Editing a minibinder against a fibronectin type-III domain protein

The target is a fibronectin type-III domain-containing protein from Flavobacteriaceae.

Target sequence: MKRWILCLSLLCFSCDDITEVEDISEETLVVLAPVNDAVVITNNLTFTWEGVEAAETYHLQIATPNFASAVQIVKDTTLNTTSFATTLNNNSYQWRVRAEKSGYHTTYTTQNFRVEE

Starting binder sequence: DDRMTEELKRRFRELIRQNAERIYERLRASQSEPHVELLGEENGISYYYKMADGNLAFFAQRDGRPYSYPTVRPEDFDAFLQQ

This is the structural model for those sequences.
Amino acid sequence: MKRWILCLSLLCFSCDDITEVEDISEETLVVLAPVNDAVVITNNLTFTWEGVEAAETYHLQIATPNFASAVQIVKDTTLNTTSFATTLNNNSYQWRVRAEKSGYHTTYTTQNFRVEE
Amino acid sequence: DDRMTEELKRRFRELIRQNAERIYERLRASQSEPHVELLGEENGISYYYKMADGNLAFFAQRDGRPYSYPTVRPEDFDAFLQQ
Repeated sequence: MKRWILCLSLLCFSCDDITEVEDISEETLVVLAPVNDAVVITNNLTFTWEGVEAAETYHLQIATPNFASAVQIVKDTTLNTTSFATTLNNNSYQWRVRAEKSGYHTTYTTQNFRVEE
Repeated sequence: DDRMTEELKRRFRELIRQNAERIYERLRASQSEPHVELLGEENGISYYYKMADGNLAFFAQRDGRPYSYPTVRPEDFDAFLQQ
């Protein structure tokens, strides 16, 4: 009898775990740098974008030469910041980033770039 | 191309330093919308910065093609200028 009452109490606490998660899927992520078709003149890069207000994390990927015909996914990382720094060899790349919250996400914002140091 | 890249880097450093007071003023204004300003022009090359949320992206355009220099966070700008 007491174990059943505790189970009911846990179900009530489970209702407290029901969160109205903001659906950010219609939000647009705006990138700052590198922009589309940029020639990046250093091998040390910082990827930056504008924050999405409700976002918990950002998922960033970098592919060479692009995602459609990727020889390699060079970076695949989840961040709680709006910037990411890394070193890349001279090559052609595509990068993309999206905001994420509790199973919702924006579309990827995708940019082509090339590194020529 | 290597010579052009080194010249672009040198010119970025000089133009950013020349415009540092204006960039500080924009940083203090705490603008939320993206802001793009010309830093200078030389030899058919136009140099800009773009600011959003205090982050500074520096780029140049030559023959319609963008060339990107490293982005600087607002807390790093003083140290960047000391380089």

All structures here are computational predictions, and every outcome is computed from the modelled interface rather than measured.

The first variant carries T5I, and computed binding goes up relative to the starting design. Binder position 5, in the first helix, rests against target Ile41 before and after the edit. Isoleucine probably suits that greasy neighbour better than threonine with its polar hydroxyl. A close approach between two negative charges, binder Asp1 and target Glu116, also disappears. This variant becomes the incumbent, the design on which further edits are made.

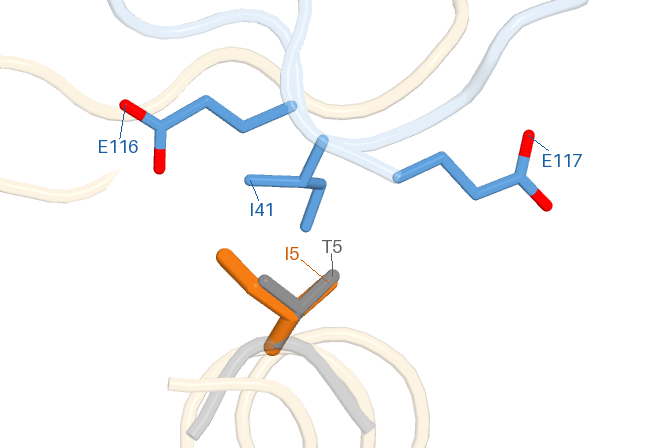
T5I near target Ile41, Glu116 and Glu117, with the old side chain in gray, the new one in orange and target residues in blue. In every panel, a dashed line is a polar contact in that particular model; a bond that most other predictions lack is treated as absent in the text.

With N55H and P70A, the modelled interface improves greatly. In the binder's third strand, Asn55 hydrogen-bonds to target Thr82, whereas His55 lies against target Thr48. In the fourth strand, Ala70 gives up proline's contact with target Thr42, and binder Tyr69 takes it over, adding a backbone hydrogen bond. Some packing on target Leu32 and Ile41 is lost. Removing proline may let the strand settle closer to the target, but the edits cannot be credited separately. Both are kept.

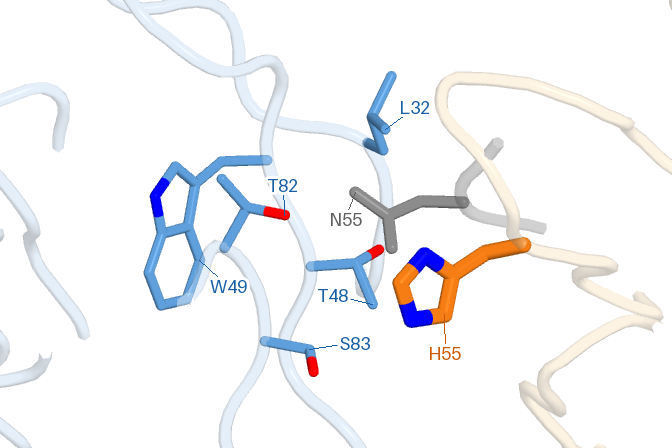
N55H with target Leu32, Thr48, Trp49, Thr82 and Ser83.

D53G and S68A together send computed binding up. In a binder loop, Asp53 hydrogen-bonds to the backbone of target Gly51, while Gly53 only grazes target Leu32. Binder Ala68, like serine, makes backbone hydrogen bonds with target Val39 and Ile41 and sits against Val40. A methyl group may suit that valine better, or glycine may relax the loop. The incumbent takes both edits.

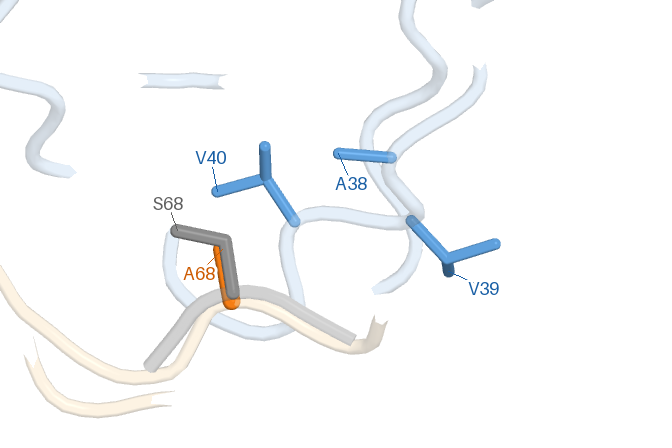
S68A beside target Ala38, Val39 and Val40.

The next variant combines L8V with P66L, and the modelled interface deteriorates. Binder Leu66 repeats proline's contacts with target Val35, Ala38 and the Val39 backbone. Around target Ile41, binder Val8 and Tyr67 gain packing while Phe12 loses it, and binder Ile5 now reaches target Glu116. These mixed changes do not clearly explain the decline. Neither edit is kept.

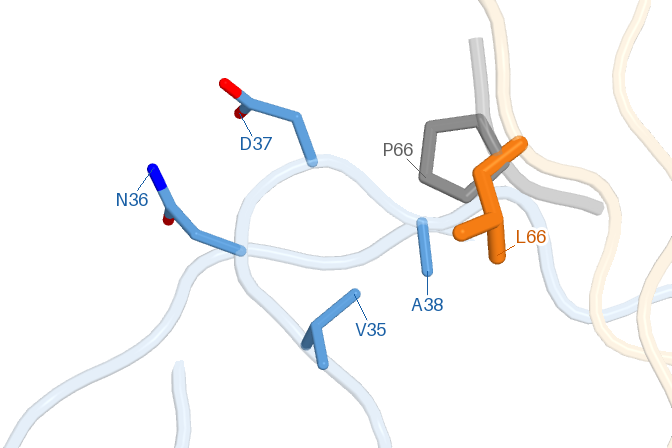
P66L beside the target stretch from Val35 to Ala38.

Computed binding goes down sharply with K50R and G53S. In the incumbent, binder Lys50 hydrogen-bonds to the backbone of target Leu32, which binder Gly53 also brushes. The variant cannot be placed reliably on the target, so there are no new contacts to interpret and either edit could be responsible. The incumbent stays.

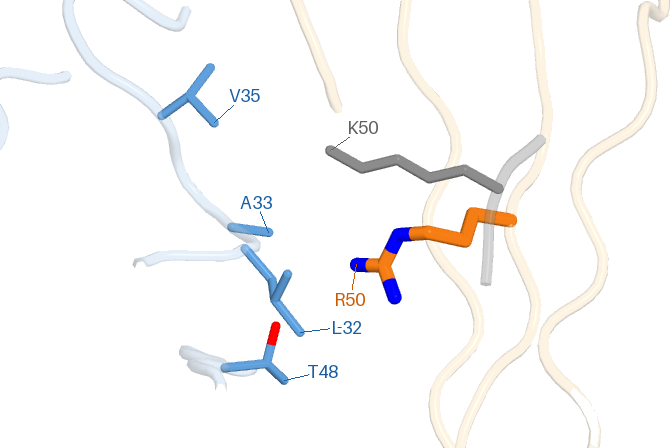
K50R with target Leu32, Ala33, Val35 and Thr48.

A57T is paired with P66R, and the modelled interface improves. Binder Thr57 just reaches target Ala33, where alanine has no consistent contact. Binder Arg66 keeps the packing on target Val35 and the backbone bond to Val39, but leaves Ala38. Binder Leu8 and Tyr67 both settle against target Ile41, and this fuller hydrophobic cover may account for the gain, whichever edit causes it. Both edits enter the incumbent.

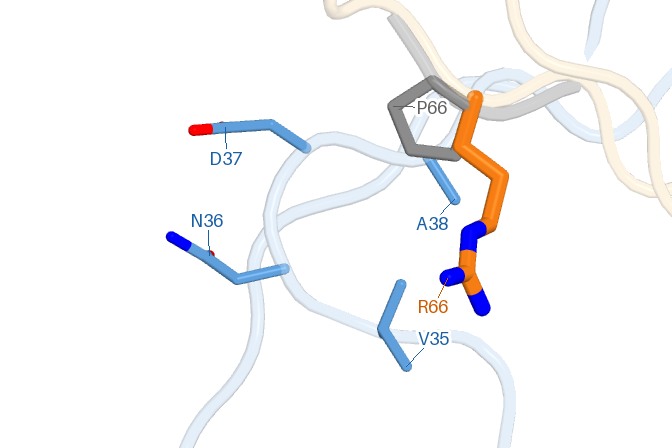
P66R alongside target Val35, Asn36, Asp37 and Ala38.

K9R leaves computed binding about level. Binder Lys9 lays its chain against target Ile41 and forms a salt bridge with target Glu117. Arg9 keeps the packing but exchanges the salt bridge for a hydrogen bond to the Ile41 backbone, while binder Leu8 loses its packing there. The gain and losses appear to cancel, and Lys9 is retained.

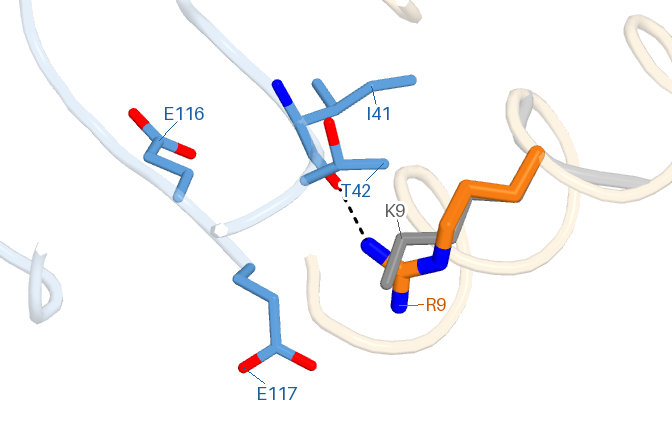
K9R near target Ile41, Thr42, Glu116 and Glu117.

When I5L and K9D are made together, computed binding goes down. Binder Leu5 touches target Ile41 and Glu116 just as isoleucine does. Binder Asp9, however, hardly reaches Ile41 and cannot form the salt bridge with target Glu117. A short acidic side chain facing this acidic stretch is the likelier cause, although it is not tested alone. The variant is dropped.

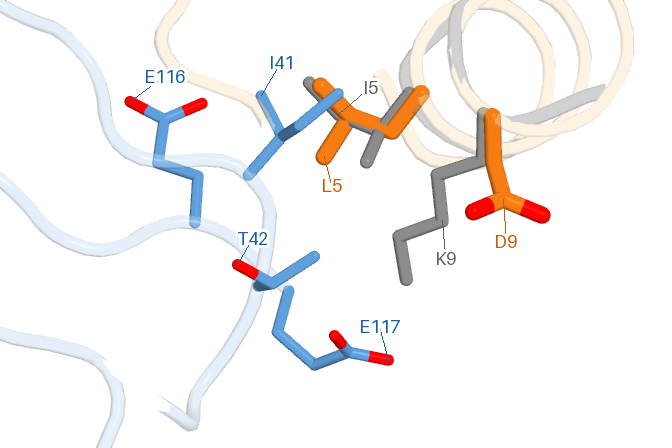
I5L and K9D with target Ile41, Thr42, Glu116 and Glu117.

The modelled interface is essentially unchanged by R66F. Binder Phe66, like arginine, leans on target Val35 and pairs its backbone with target Val39. Binder Lys50 picks up a hydrogen bond to the backbone of target Leu32, with no net benefit. Since a neutral ring does as well, the positive charge at position 66 seems dispensable. The incumbent keeps Arg66.

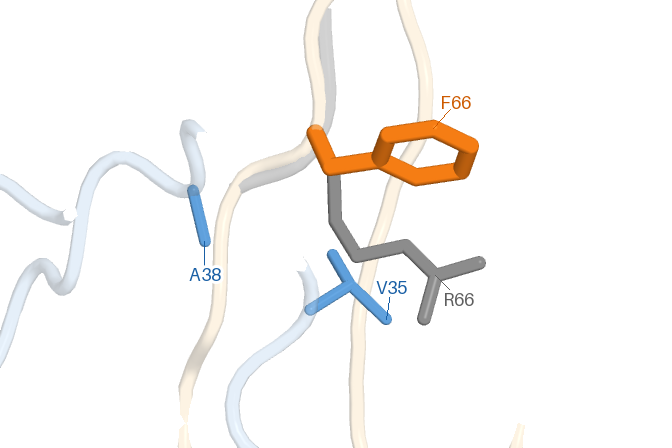
R66F next to target Val35 and Ala38.

G53M, made alone, brings computed binding down. Where binder Gly53 only skims target Leu32, Met53 packs against both Leu32 and target Glu50, so added contact does not explain the result. The loop may need glycine's backbone freedom, or may have little room for a side chain. Gly53 stays.

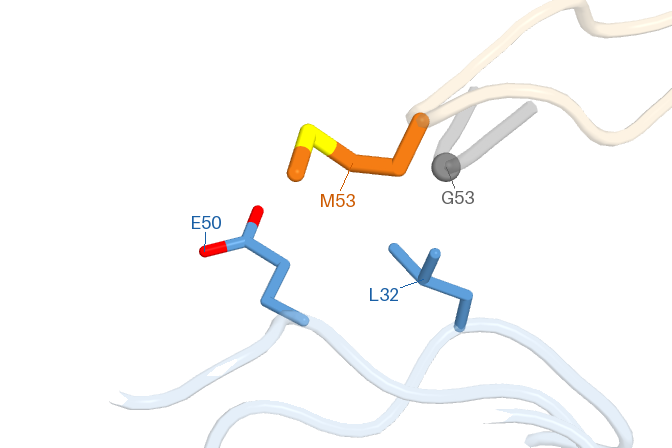
G53M with target Leu32 and Glu50.

With A52L and Y67I, the modelled interface deteriorates badly. Binder Ala52 sits against target Leu32, but Leu52 makes only glancing contact with target Ala33, Thr46 and Thr48. Binder Ile67 has a backbone bond to target Val39 and lacks tyrosine's packing on Val39 and Ile41. The whole binder shifts: its Ile5 and Leu8 leave Ile41, and its Lys9 loses the salt bridge. New hydrogen bonds from binder Lys9 and His55 apparently cannot make up for the disrupted hydrophobic cluster. Both edits are discarded.

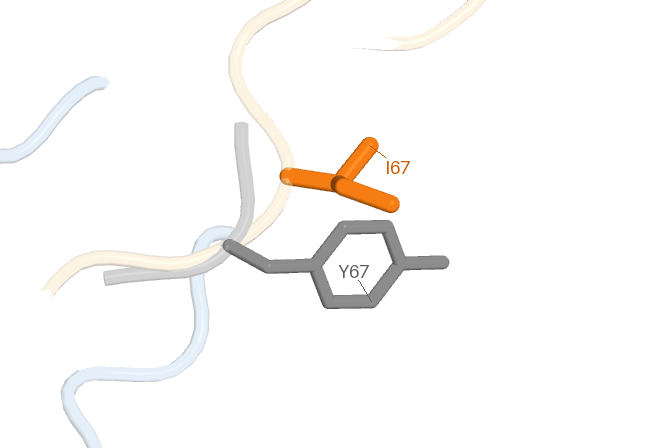
Y67I, with the old binder laid onto the new pose and no target residue close enough to draw.

Y67F and Y69F hold computed binding roughly steady. Both binder rings keep their partners: target Val39 and Ile41 for position 67, and Ile41 and Thr42 for position 69. The backbone hydrogen bond to Thr42 survives, though binder Arg65 comes off Val39. This suggests that the rings matter more than their hydroxyls. The incumbent retains its tyrosines.

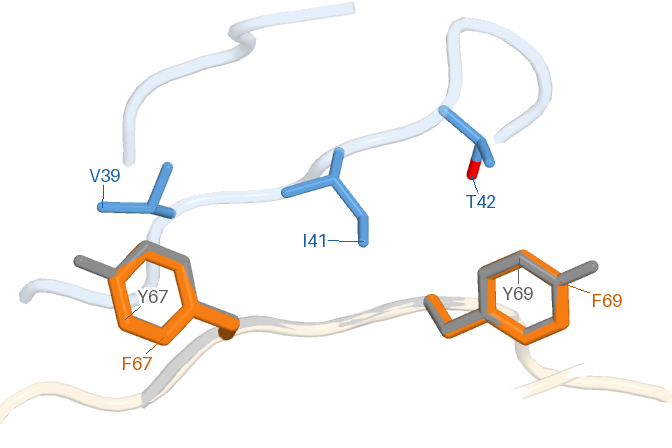
Y67F and Y69F beside target Val39, Ile41 and Thr42.

A variant with I5D and K9A sends computed binding far down. No dependable bound arrangement emerges, so only the old contacts can guide an explanation. Binder Ile5 and Lys9 both cover target Ile41, and Lys9 pairs with target Glu117. Shrinking that cover, removing the positive charge and putting an acid near target Glu116 could all contribute. The incumbent stands.

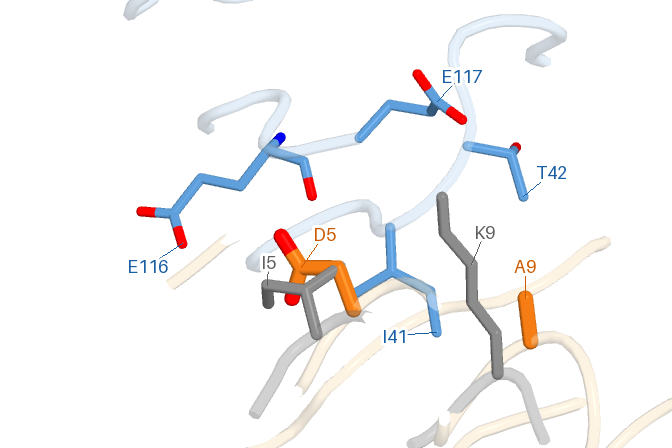
I5D and K9A near target Ile41, Thr42, Glu116 and Glu117.

The modelled interface deteriorates steeply under I5Y and Y69N. Binder Tyr5 keeps isoleucine's contacts, reaches target Val39 and hydrogen-bonds to target Arg114. Binder Asn69 still touches target Ile41 but loses both the packing and the backbone bond to target Thr42. Loss of the ring at 69 is a plausible cause, though the bulk of Tyr5 may carry its own cost. Neither edit goes forward.

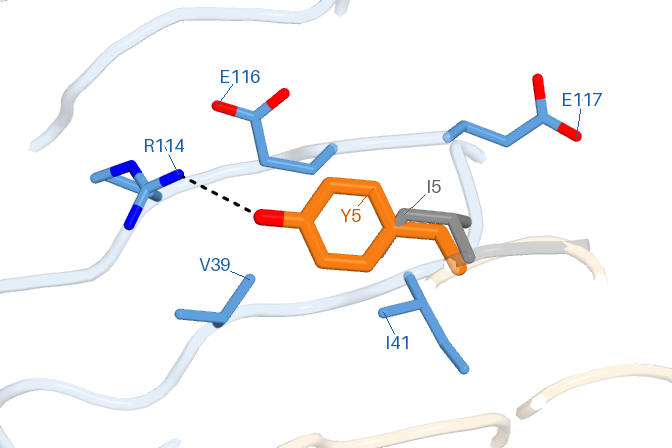
I5Y among target Val39, Ile41, Arg114, Glu116 and Glu117.

A52K comes with G53Y, and computed binding goes down by a wide margin. Binder Lys52 stays against target Leu32, while binder Tyr53 packs on Leu32 and target Glu50 and hydrogen-bonds to the latter. Binder Lys9 also gains packing on target Glu117. Nothing in these contacts accounts for the drop, but it fits the idea that this part of the binder tolerates bulk poorly. The variant is set aside.

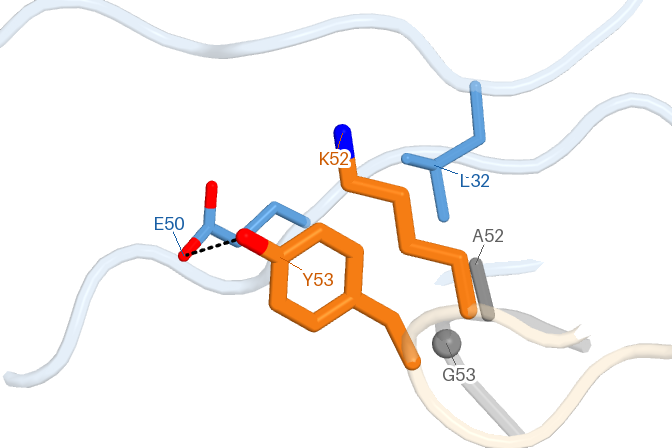
A52K and G53Y with target Leu32 and Glu50.

For I5L with A68K, the modelled interface deteriorates severely. The binder's placement becomes too uncertain to read contacts from. In the incumbent, binder Ala68 faces target Val40 where the two backbones pair, and a long, charged lysine may not fit there. Leu5 preserves its contacts in the earlier variant containing it, which points toward A68K without proving it. Both edits are rejected.

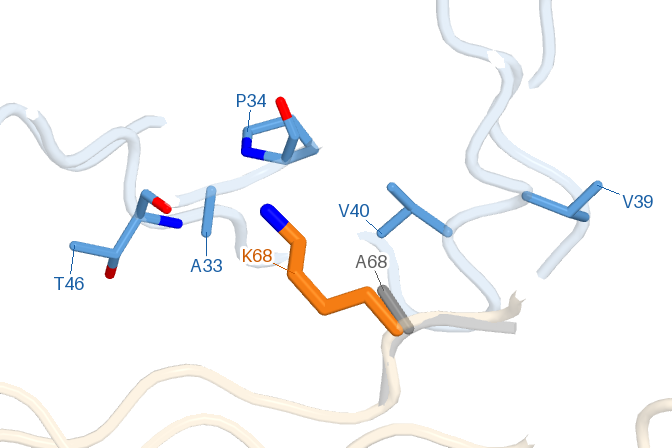
A68K, with the variant laid onto the earlier design's pose, near target Ala33, Pro34, Val39, Val40 and Thr46.

Combining A52M and A68W moves computed binding down. Binder Trp68 keeps the backbone bonds and spreads over target Pro34, Val35 and Ala38 as well as Val40. Meanwhile binder Arg66 loses Val35, and binder Met52 has only a faint contact with target Leu32, whose backbone gains a bond from binder Lys50. Either larger side chain may crowd a site that alanine fits. The incumbent keeps both alanines.

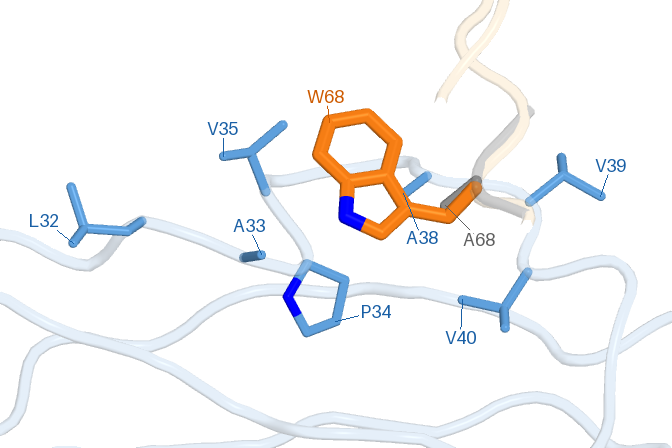
A68W with target residues including Pro34, Val35, Ala38 and Val40.

R65K and R66Q make little difference to the modelled interface. Binder Lys65, like arginine, rests on target Val39 and holds a positive charge close to target Arg114. Binder Gln66 preserves the contact with target Val35 and the backbone bond to Val39, again suggesting that position 66 accepts varied chemistry. The incumbent is unchanged.

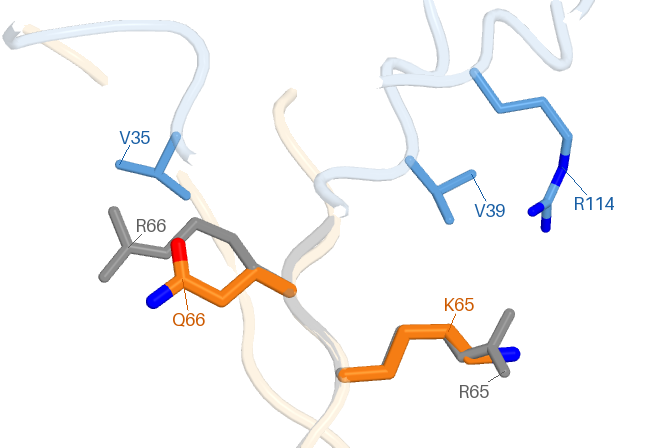
R65K and R66Q near target Val35, Val39 and Arg114.

The best design overall is the incumbent carrying T5I, D53G, N55H, A57T, P66R, S68A and P70A. Its computed binding is far above that of the start, and its interface is predicted with confidence.

Final binder sequence: DDRMIEELKRRFRELIRQNAERIYERLRASQSEPHVELLGEENGISYYYKMAGGHLTFFAQRDGRRYAYATVRPEDFDAFLQQ

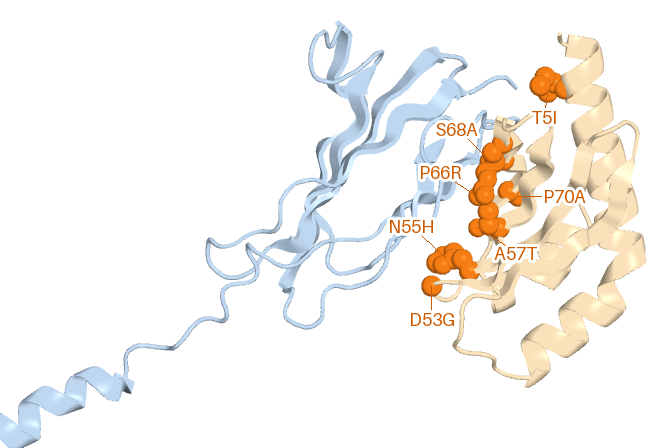
The whole final complex, with the target in pale blue, the binder in pale orange and side chains that differ from the start as orange spheres.

The predictions favor a binder that pairs its fourth strand with the target backbone from Val39 to Thr42 and surrounds target Ile41 with nonpolar side chains. Binder positions 66, 68 and 69 supply the backbone bonds. Position 68 does best with a small residue such as alanine against target Val40, and positions 67 and 69 with aromatic rings, either tyrosine or phenylalanine. Position 66 accepts arginine, phenylalanine or glutamine about equally. From the helix, binder Ile5, Leu8 and Phe12 complete the cover over Ile41, along with a long, positive residue at 9, near target Glu117. Binder His55 against target Thr48 and alanine in place of Pro70 are favored as a pair, and the binder's small Ala52 and Gly53 are preferred beside target Leu32.

The predictions disfavor acids at binder positions 5 and 9, loss of the rings at 67 and 69, and large side chains at 52, 53 and 68, even when they add contacts. Of these warnings, only the one at 53 rests on an isolated edit; the others are inferred from edits made in pairs.